# Editing a minibinder against a DUF924 protein

The target was a DUF924 domain-containing protein from Pseudomonadota: MIDHPLVENILTFWFTSPTSKTYGKRQPMWFNSTPKIDQEIKLRYEKILEEAKKGSFENLQETPEGILALILLFDQFPRNMFRDSDKAYQTDDKARNLAQKAIDLRFDQKLPIFMRPFIYLPFEHSENLKDQEKSVALFETLGDEQSFSYATLHQDVIKRFGRFPFRNKSLHRVSTEAEIAFMKEPRMF

The starting binder had 66 residues: MPLDYMSRRQRRRLRKFLRRLKRMSDSDPEAQDILAGFRFFGDGFDVNRRALIRMVERVLRDYPVE

Predicted structure:
Amino acid sequence: MIDHPLVENILTFWFTSPTSKTYGKRQPMWFNSTPKIDQEIKLRYEKILEEAKKGSFENLQETPEGILALILLFDQFPRNMFRDSDKAYQTDDKARNLAQKAIDLRFDQKLPIFMRPFIYLPFEHSENLKDQEKSVALFETLGDEQSFSYATLHQDVIKRFGRFPFRNKSLHRVSTEAEIAFMKEPRMF
Amino acid sequence: MPLDYMSRRQRRRLRKFLRRLKRMSDSDPEAQDILAGFRFFGDGFDVNRRALIRMVERVLRDYPVE
Repeated sequence: MIDHPLVENILTFWFTSPTSKTYGKRQPMWFNSTPKIDQEIKLRYEKILEEAKKGSFENLQETPEGILALILLFDQFPRNMFRDSDKAYQTDDKARNLAQKAIDLRFDQKLPIFMRPFIYLPFEHSENLKDQEKSVALFETLGDEQSFSYATLHQDVIKRFGRFPFRNKSLHRVSTEAEIAFMKEPRMF
Repeated sequence: MPLDYMSRRQRRRLRKFLRRLKRMSDSDPEAQDILAGFRFFGDGFDVNRRALIRMVERVLRDYPVE
């Protein structure tokens, strides 16, 4: 049972209502983000994100649903709201800390399997090689070959470059010749 | 180099994924589902099946079984 209006709001938005025909299914907005969807996420959650950055809503991390909602707020939603900006990555550390807490408390195990990738994504999004190792191990537990393969590909990029080259522009980082050559291939992340 | 190695289980699962990708045509609905999964995380844009195959092959070649 979800006890907090914000948690219910975030999870219903991202996963639809438990009574919806689309509950448990992949949602179009997860993979076909449009300017309209990005703008809706910004309208809904930008102010809430700023308050959460100041320490509001920390008590939500005390439940599996609440910690997932906070992870979405700090990891996923900034990527929608702040495309091509360093602001997209600003709260990645907070999201990773919550993800680690969720795993330590086994909160991920109390959530439906289709929600668990969003708990683990903060590690996949990290430019730290040890976090990538955690990501691969965690996605391996889901039994889904696609998501496991995505995790191994992210790990490979970090092993090769120590960072995600396609973020260089947003983070004002000068690309190496090897990174420039890599970025001539279709962007995957 | 523990960070440079892939376990036997991990390698086997990645090879299985690679074989699935190679058997598909670009127009296969399953291929479209797989590519949509990459866009799933908000960072993947210009993913295509051939580029994905090349990347998986690189991982399998460059990271021996631990």

In the starting model, binder helix 1 lay along target E140, E145, F148 and S149. Helix 2 met an aromatic-rich region including target W30, F31, F118 and Y150. The following loop reached target R79 and P186, and helix 3 lay against target L153, D156 and R160.

All structures and outcomes here come from computation, not from measured binding. Each design was made from, and compared with, the best so far, called the incumbent. Edited positions always belong to the binder.

## R39Y, F45L and V59A

R39 grazed target W30, F31 and N32, F45 packed on target R187, and V59 on target D156. The variant was predicted to engage the target far less strongly than the incumbent. Its pose was too uncertain to assign contacts or a cause.

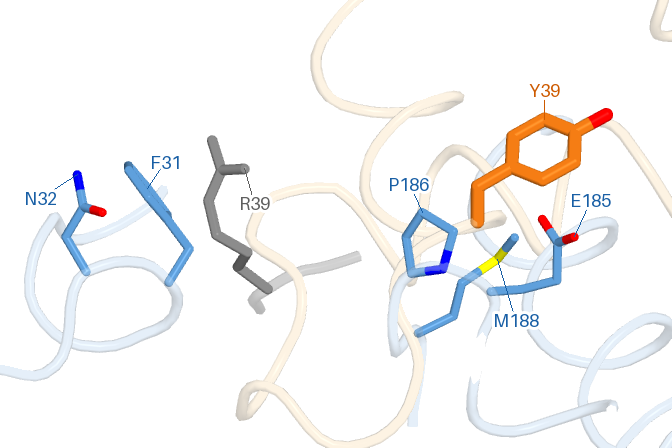
R39Y, laid onto the earlier pose near target F31 and N32, with the old side chain gray, the new one orange and target residues blue. Each close-up shows one of several predicted models, with close polar atoms joined by dashes; the text follows the consensus of the predictions, so the two can differ.

## R50A and V56T

R50 had no steady contact, and V56 packed on target L153. These edits greatly strengthened predicted binding, and both entered the incumbent. A50 and T56 only brushed target F189 and L153, respectively. Elsewhere, binder K16 gained a salt bridge to target E145 and binder R20 a hydrogen bond to target Q146, so the benefit may have come indirectly, through better seating of helix 1.

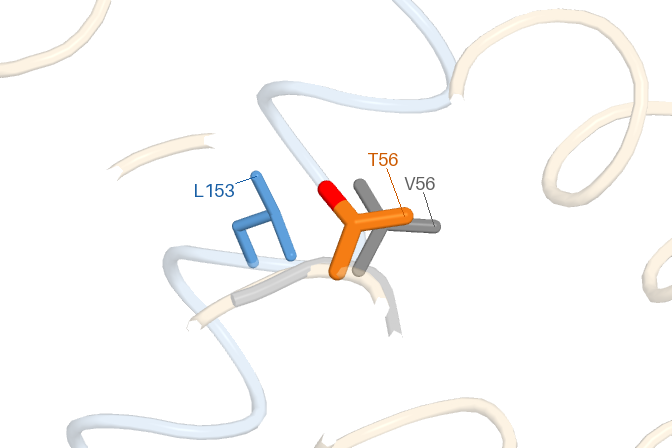
V56T beside target L153.

## Q10N and F17W

Q10 hydrogen-bonded to target E140, while F17 packed on target E145, Q146, S149 and Y150. Predicted binding went down. N10 kept the glutamine's contacts, whereas W17 lost target E145. The larger ring may have fitted less well, though the contacts changed little.

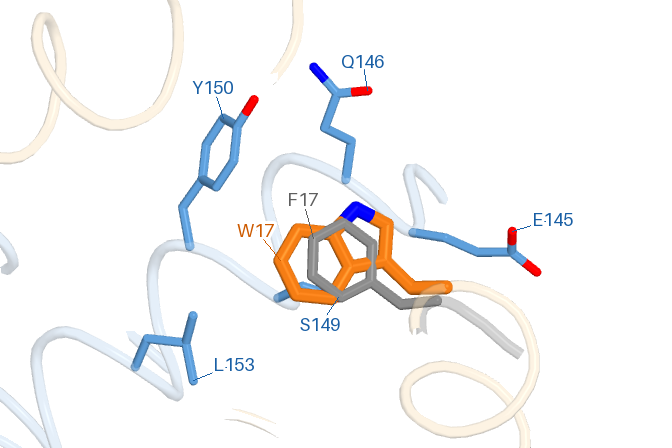
F17W among target E145, Q146, S149 and Y150.

## L3Y and V47W

L3 made no steady contact, and V47 packed on target P186. With these edits, expected affinity fell sharply. Y3 found no partner. W47 added target F182, but binder F45 lost both that residue and target P186, suggesting that the tryptophan displaced its neighbour.

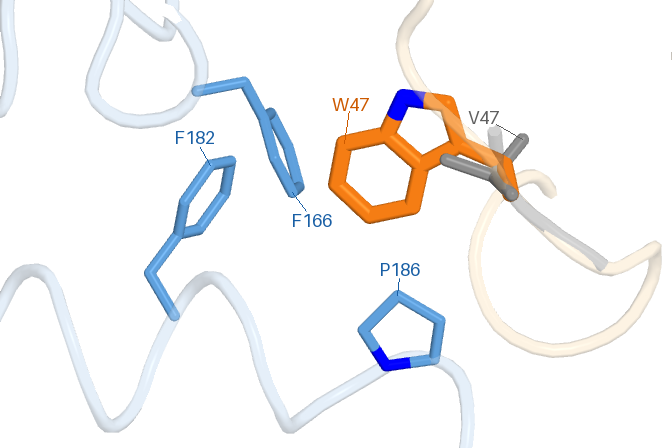
V47W near target F182 and P186.

## F38V and F41T

F38 packed on target Y150, L153 and H154. F41 lay among target F31, L121, E124, F139, S147 and Y150, its backbone hydrogen-bonded to target H125. The modelled complex weakened greatly. V38 retained only target Y150, and T41 packed only on target L121, although its backbone bonded to target H125 and H154. Losing both rings probably removed too much packing.

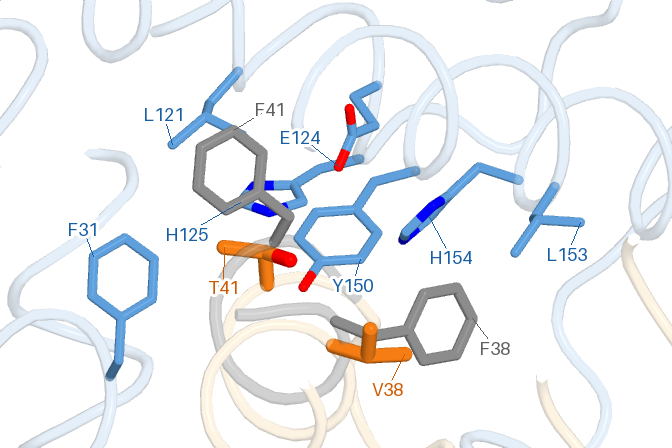
F41T and F38V with target L121, H125, Y150, L153 and H154.

## I34L and F38L

Both I34 and F38 packed on target Y150, and F38 also reached target L153 and H154. This variant was predicted to bind much less strongly. L34 kept only a backbone hydrogen bond to target Y150, and L38 touched that tyrosine alone. Like valine, leucine apparently could not span the surface covered by the ring.

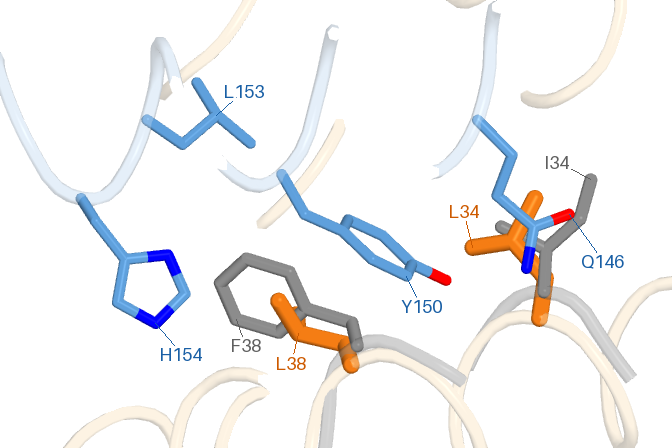
F38L and I34L near target Y150, L153 and H154.

## R9K and L14N

R9 formed a salt bridge with target E140, and L14 packed on target S149. The pair severely weakened predicted binding, leaving no reliable pose. Lysine preserves the charge, whereas asparagine is polar and poor at forming helices, so L14N was the more plausible, though unproven, cause.

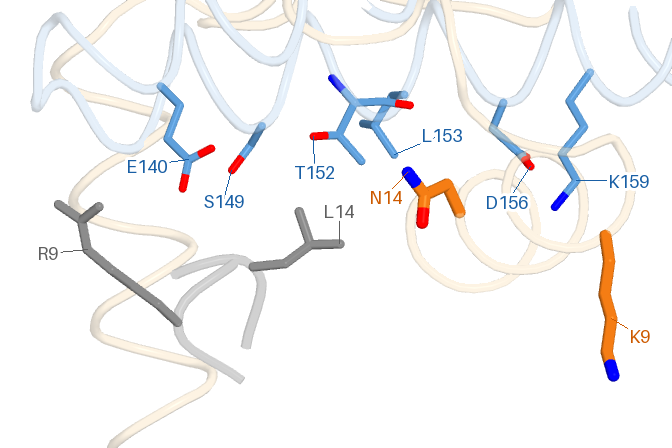
L14N and R9K, laid onto the earlier pose near target E140 and S149.

## F41V and V59M

F41 sat in its cluster around target L121, and V59 rested on target D156. Computed binding was far below the incumbent's. M59 extended to target T152 and L153, but V41 kept only target L121, losing even the backbone bond to target H125. The gain on helix 3 seemingly could not offset this.

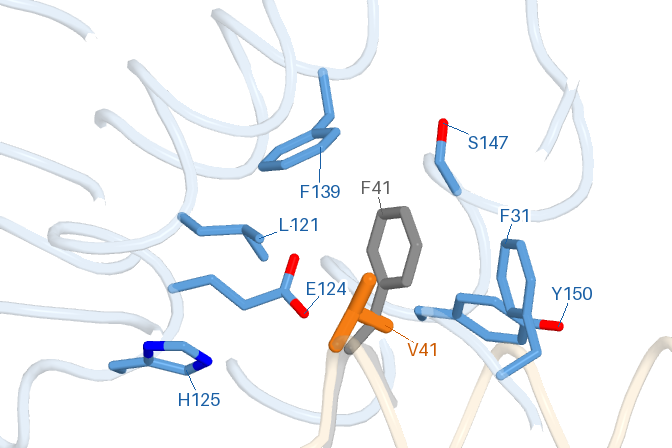
F41V among target F31, L121, H125 and Y150.

## R9N, F40Y and A51I

R9 paired with target E140, and A51 touched target P186. F40 nestled among target W14, W30, F31, Q76, F118 and L121. Predicted affinity dropped steeply, and the pose shifted. N9 lost the salt bridge, I51 added target E185 and M188, and Y40 left the pocket for target R187. A hydroxyl may be unwelcome in that largely nonpolar pocket.

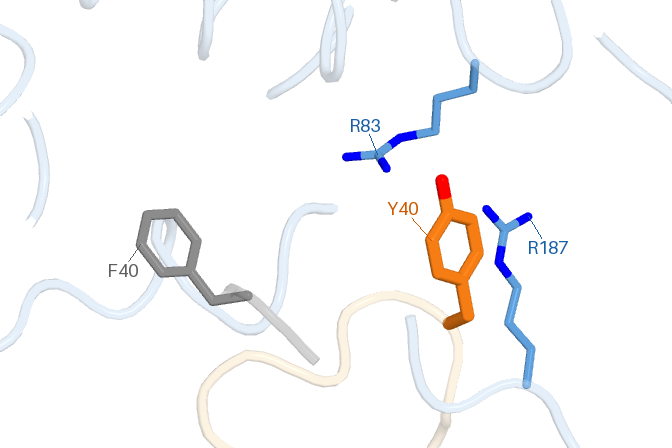
F40Y near target R83 and R187, with the old binder laid onto the new pose.

## G42Q and N48F

G42 lightly touched target H154 and F166, and N48 brushed target P186 and F189. With these edits, the predicted complex became much weaker. In a shifted pose, Q42 had no steady partner, F48 packed on target M188, and binder F38 lost target L153 and H154. The loop may have lacked room for such bulk.

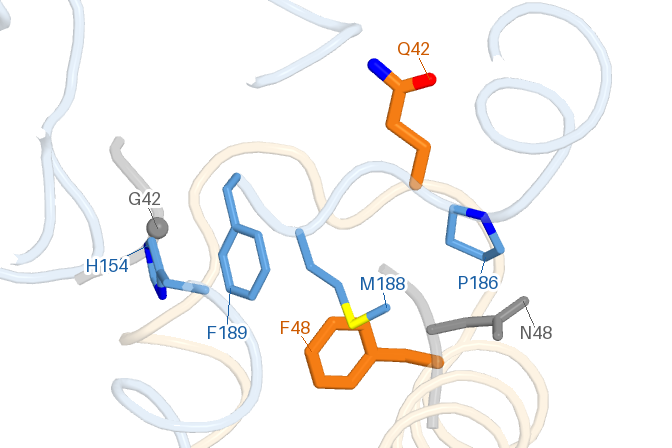
N48F and G42Q with target H154, P186, M188 and F189.

## R20K and D43T

R20 bonded to target E145 and Q146, while D43 formed salt bridges with target R79 and R167. The variant was expected to engage the target far more weakly. The pose moved, K20 lost its partners, and T43 only grazed target R83. Neutral threonine could not balance the arginines' charge, which probably contributed.

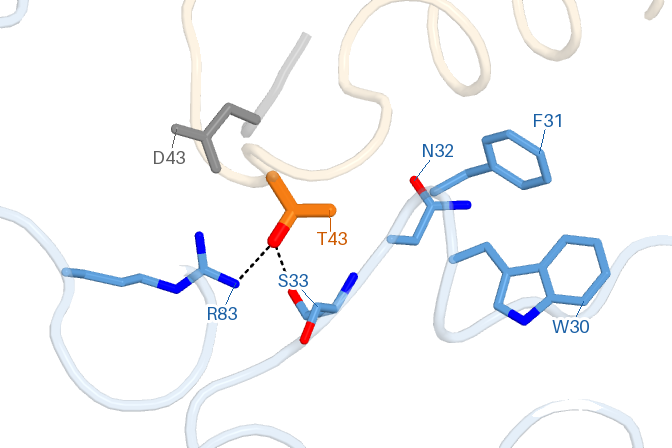
D43T near target W30, F31 and R83, with the old binder laid onto the new pose.

## F41A, G42S and R58N

F41 occupied the cluster around target L121, and G42 skimmed target H154 and F166. R58 paired with target E185 but lay near the like-charged target R160. Together the edits strengthened predicted binding, and all were carried forward.

The A41 backbone hydrogen-bonded to target H125 and H154, S42 bonded to target H154 and packed on target F166, and N58 removed the like-charge pairing. The ring at 41 was therefore dispensable in this combination. Alanine may suit the helix better than branched threonine or valine, but no edit could be credited alone.

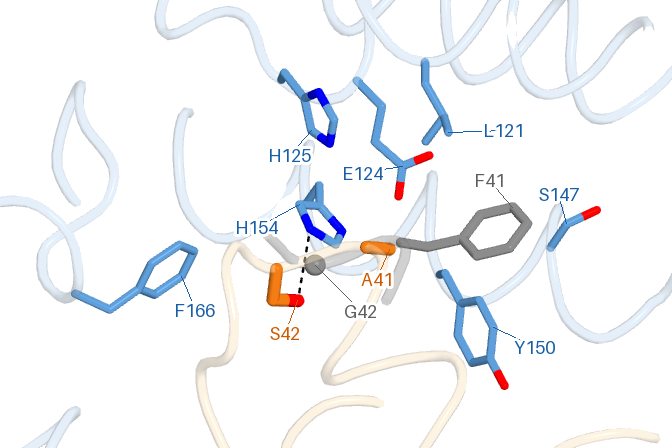
F41A and G42S with target H125, H154 and F166.

## D33K, A51R and V59T

D33 formed a salt bridge with target R26, A51 packed on target P186, and V59 on target D156. Modelled binding went down. R51 paired with target E185 and T59 hydrogen-bonded to target D156. However, K33 put a positive charge beside target R26, and binder R20 lost its bonds, losses that perhaps outweighed the gains.

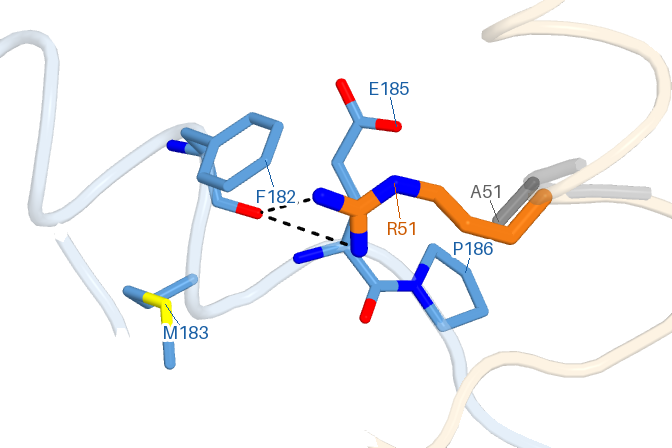
A51R near target F182, E185 and P186.

## K16H and I34A

K16 packed on target E145, and I34 on target Q146 and Y150. Predicted affinity fell, and the pose shifted. H16 hydrogen-bonded to target E145, while A34 kept only a backbone bond to target Q146. As with leucine, the loss of isoleucine's packing may have mattered.

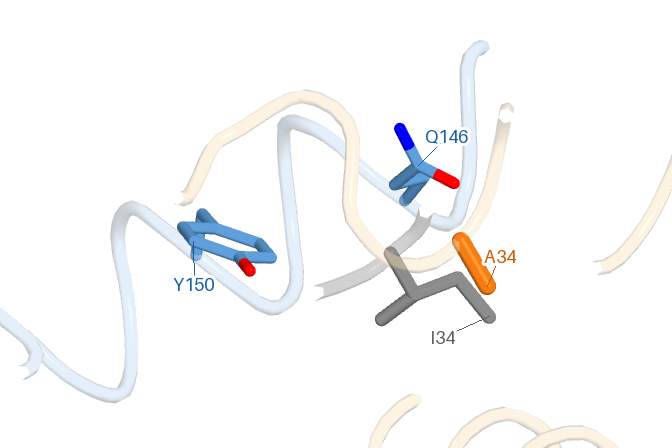
I34A beside target Q146 and Y150.

## R20Q, A41P and A51E

R20 bonded to target E145 and Q146, the A41 backbone to target H125 and H154, and A51 packed on target P186. The computed complex weakened markedly and changed pose. Q20 lost its contacts, E51 barely reached target E185, and P41 merely packed on target H125. Proline may have distorted the backbone that had held the histidines.

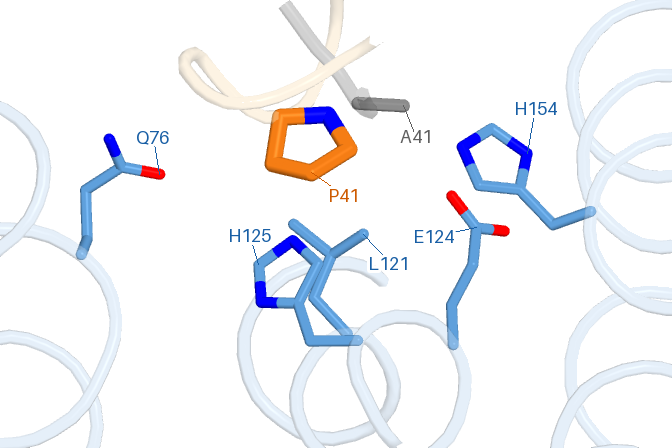
A41P with target H125 and H154.

## F40A and D43W

F40 filled its aromatic pocket, and D43 paired with target R79 and R167. This variant was predicted to bind far less strongly. A40 retained only target F31. W43 spread over target S33, Q76, R79, N80 and R83, but that packing apparently could not replace a filled pocket and complementary charge.

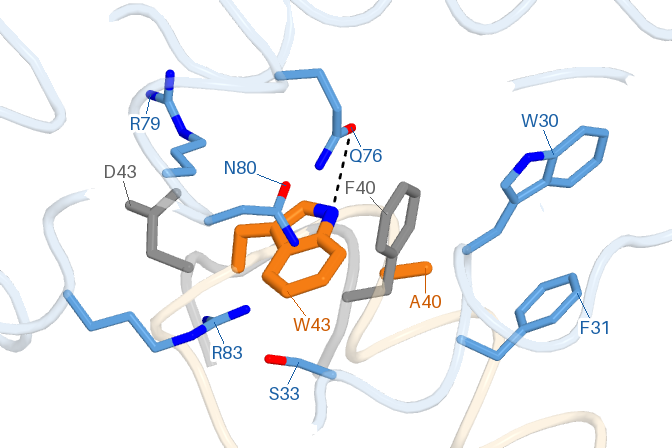
D43W and F40A with target F31, Q76, R79 and R83.

## R13F and N48P

R13 packed on target F148 and hydrogen-bonded to the backbone of target E140, and N48 bonded to the backbone of target P186. These edits strengthened predicted binding, and both were kept. F13 packed on target E145 and F148, while P48 had no steady contact. Binder L3 and D4 also gained contacts with target K159. Aromatic packing, a stiffer loop or both may have helped.

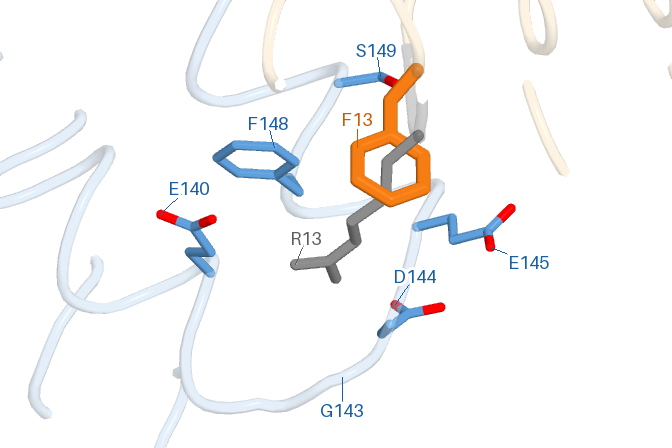
R13F beside target E140, E145 and F148.

## What the predictions favor

The last incumbent was the best overall, with a confidently modelled interface and far stronger predicted binding than the start. It carried R13F, F41A, G42S, N48P, R50A, V56T and R58N.

Its sequence was: MPLDYMSRRQRRFLRKFLRRLKRMSDSDPEAQDILAGFRFASDGFDVPRAALIRMTENVLRDYPVE

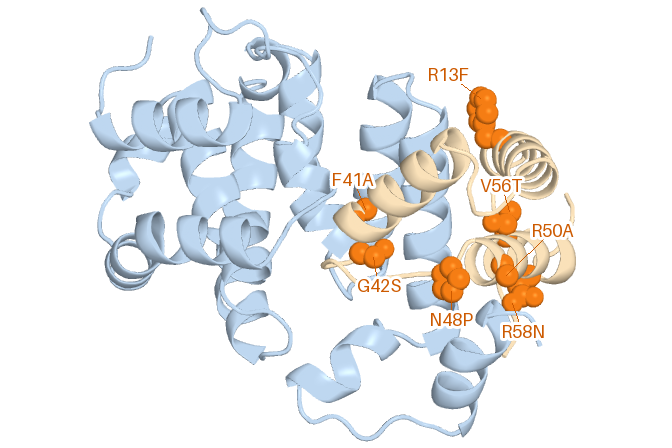
The final complex, with the target pale blue, the binder pale orange and side chains that differ from the start as orange spheres.

Because edits always came in groups, each preference is an inference. The predictions favor phenylalanine at binder position 40, in the pocket around target W30 and F118, and at 38, across target Y150, L153 and H154, supported by binder I34. They favor small residues, alanine and serine, at 41 and 42 against the target histidines, and aspartate at 43 between target R79 and R167.

On helix 1, they favor nonpolar F13, L14 and F17 along target F148 to Y150, with binder R9, K16 and R20 facing target E140, E145 and Q146. They disfavor shrinking binder position 38 or 40, adding a hydroxyl at 40, placing branched residues or proline at 41, crowding the following loop, and removing the acids that face the target's arginines.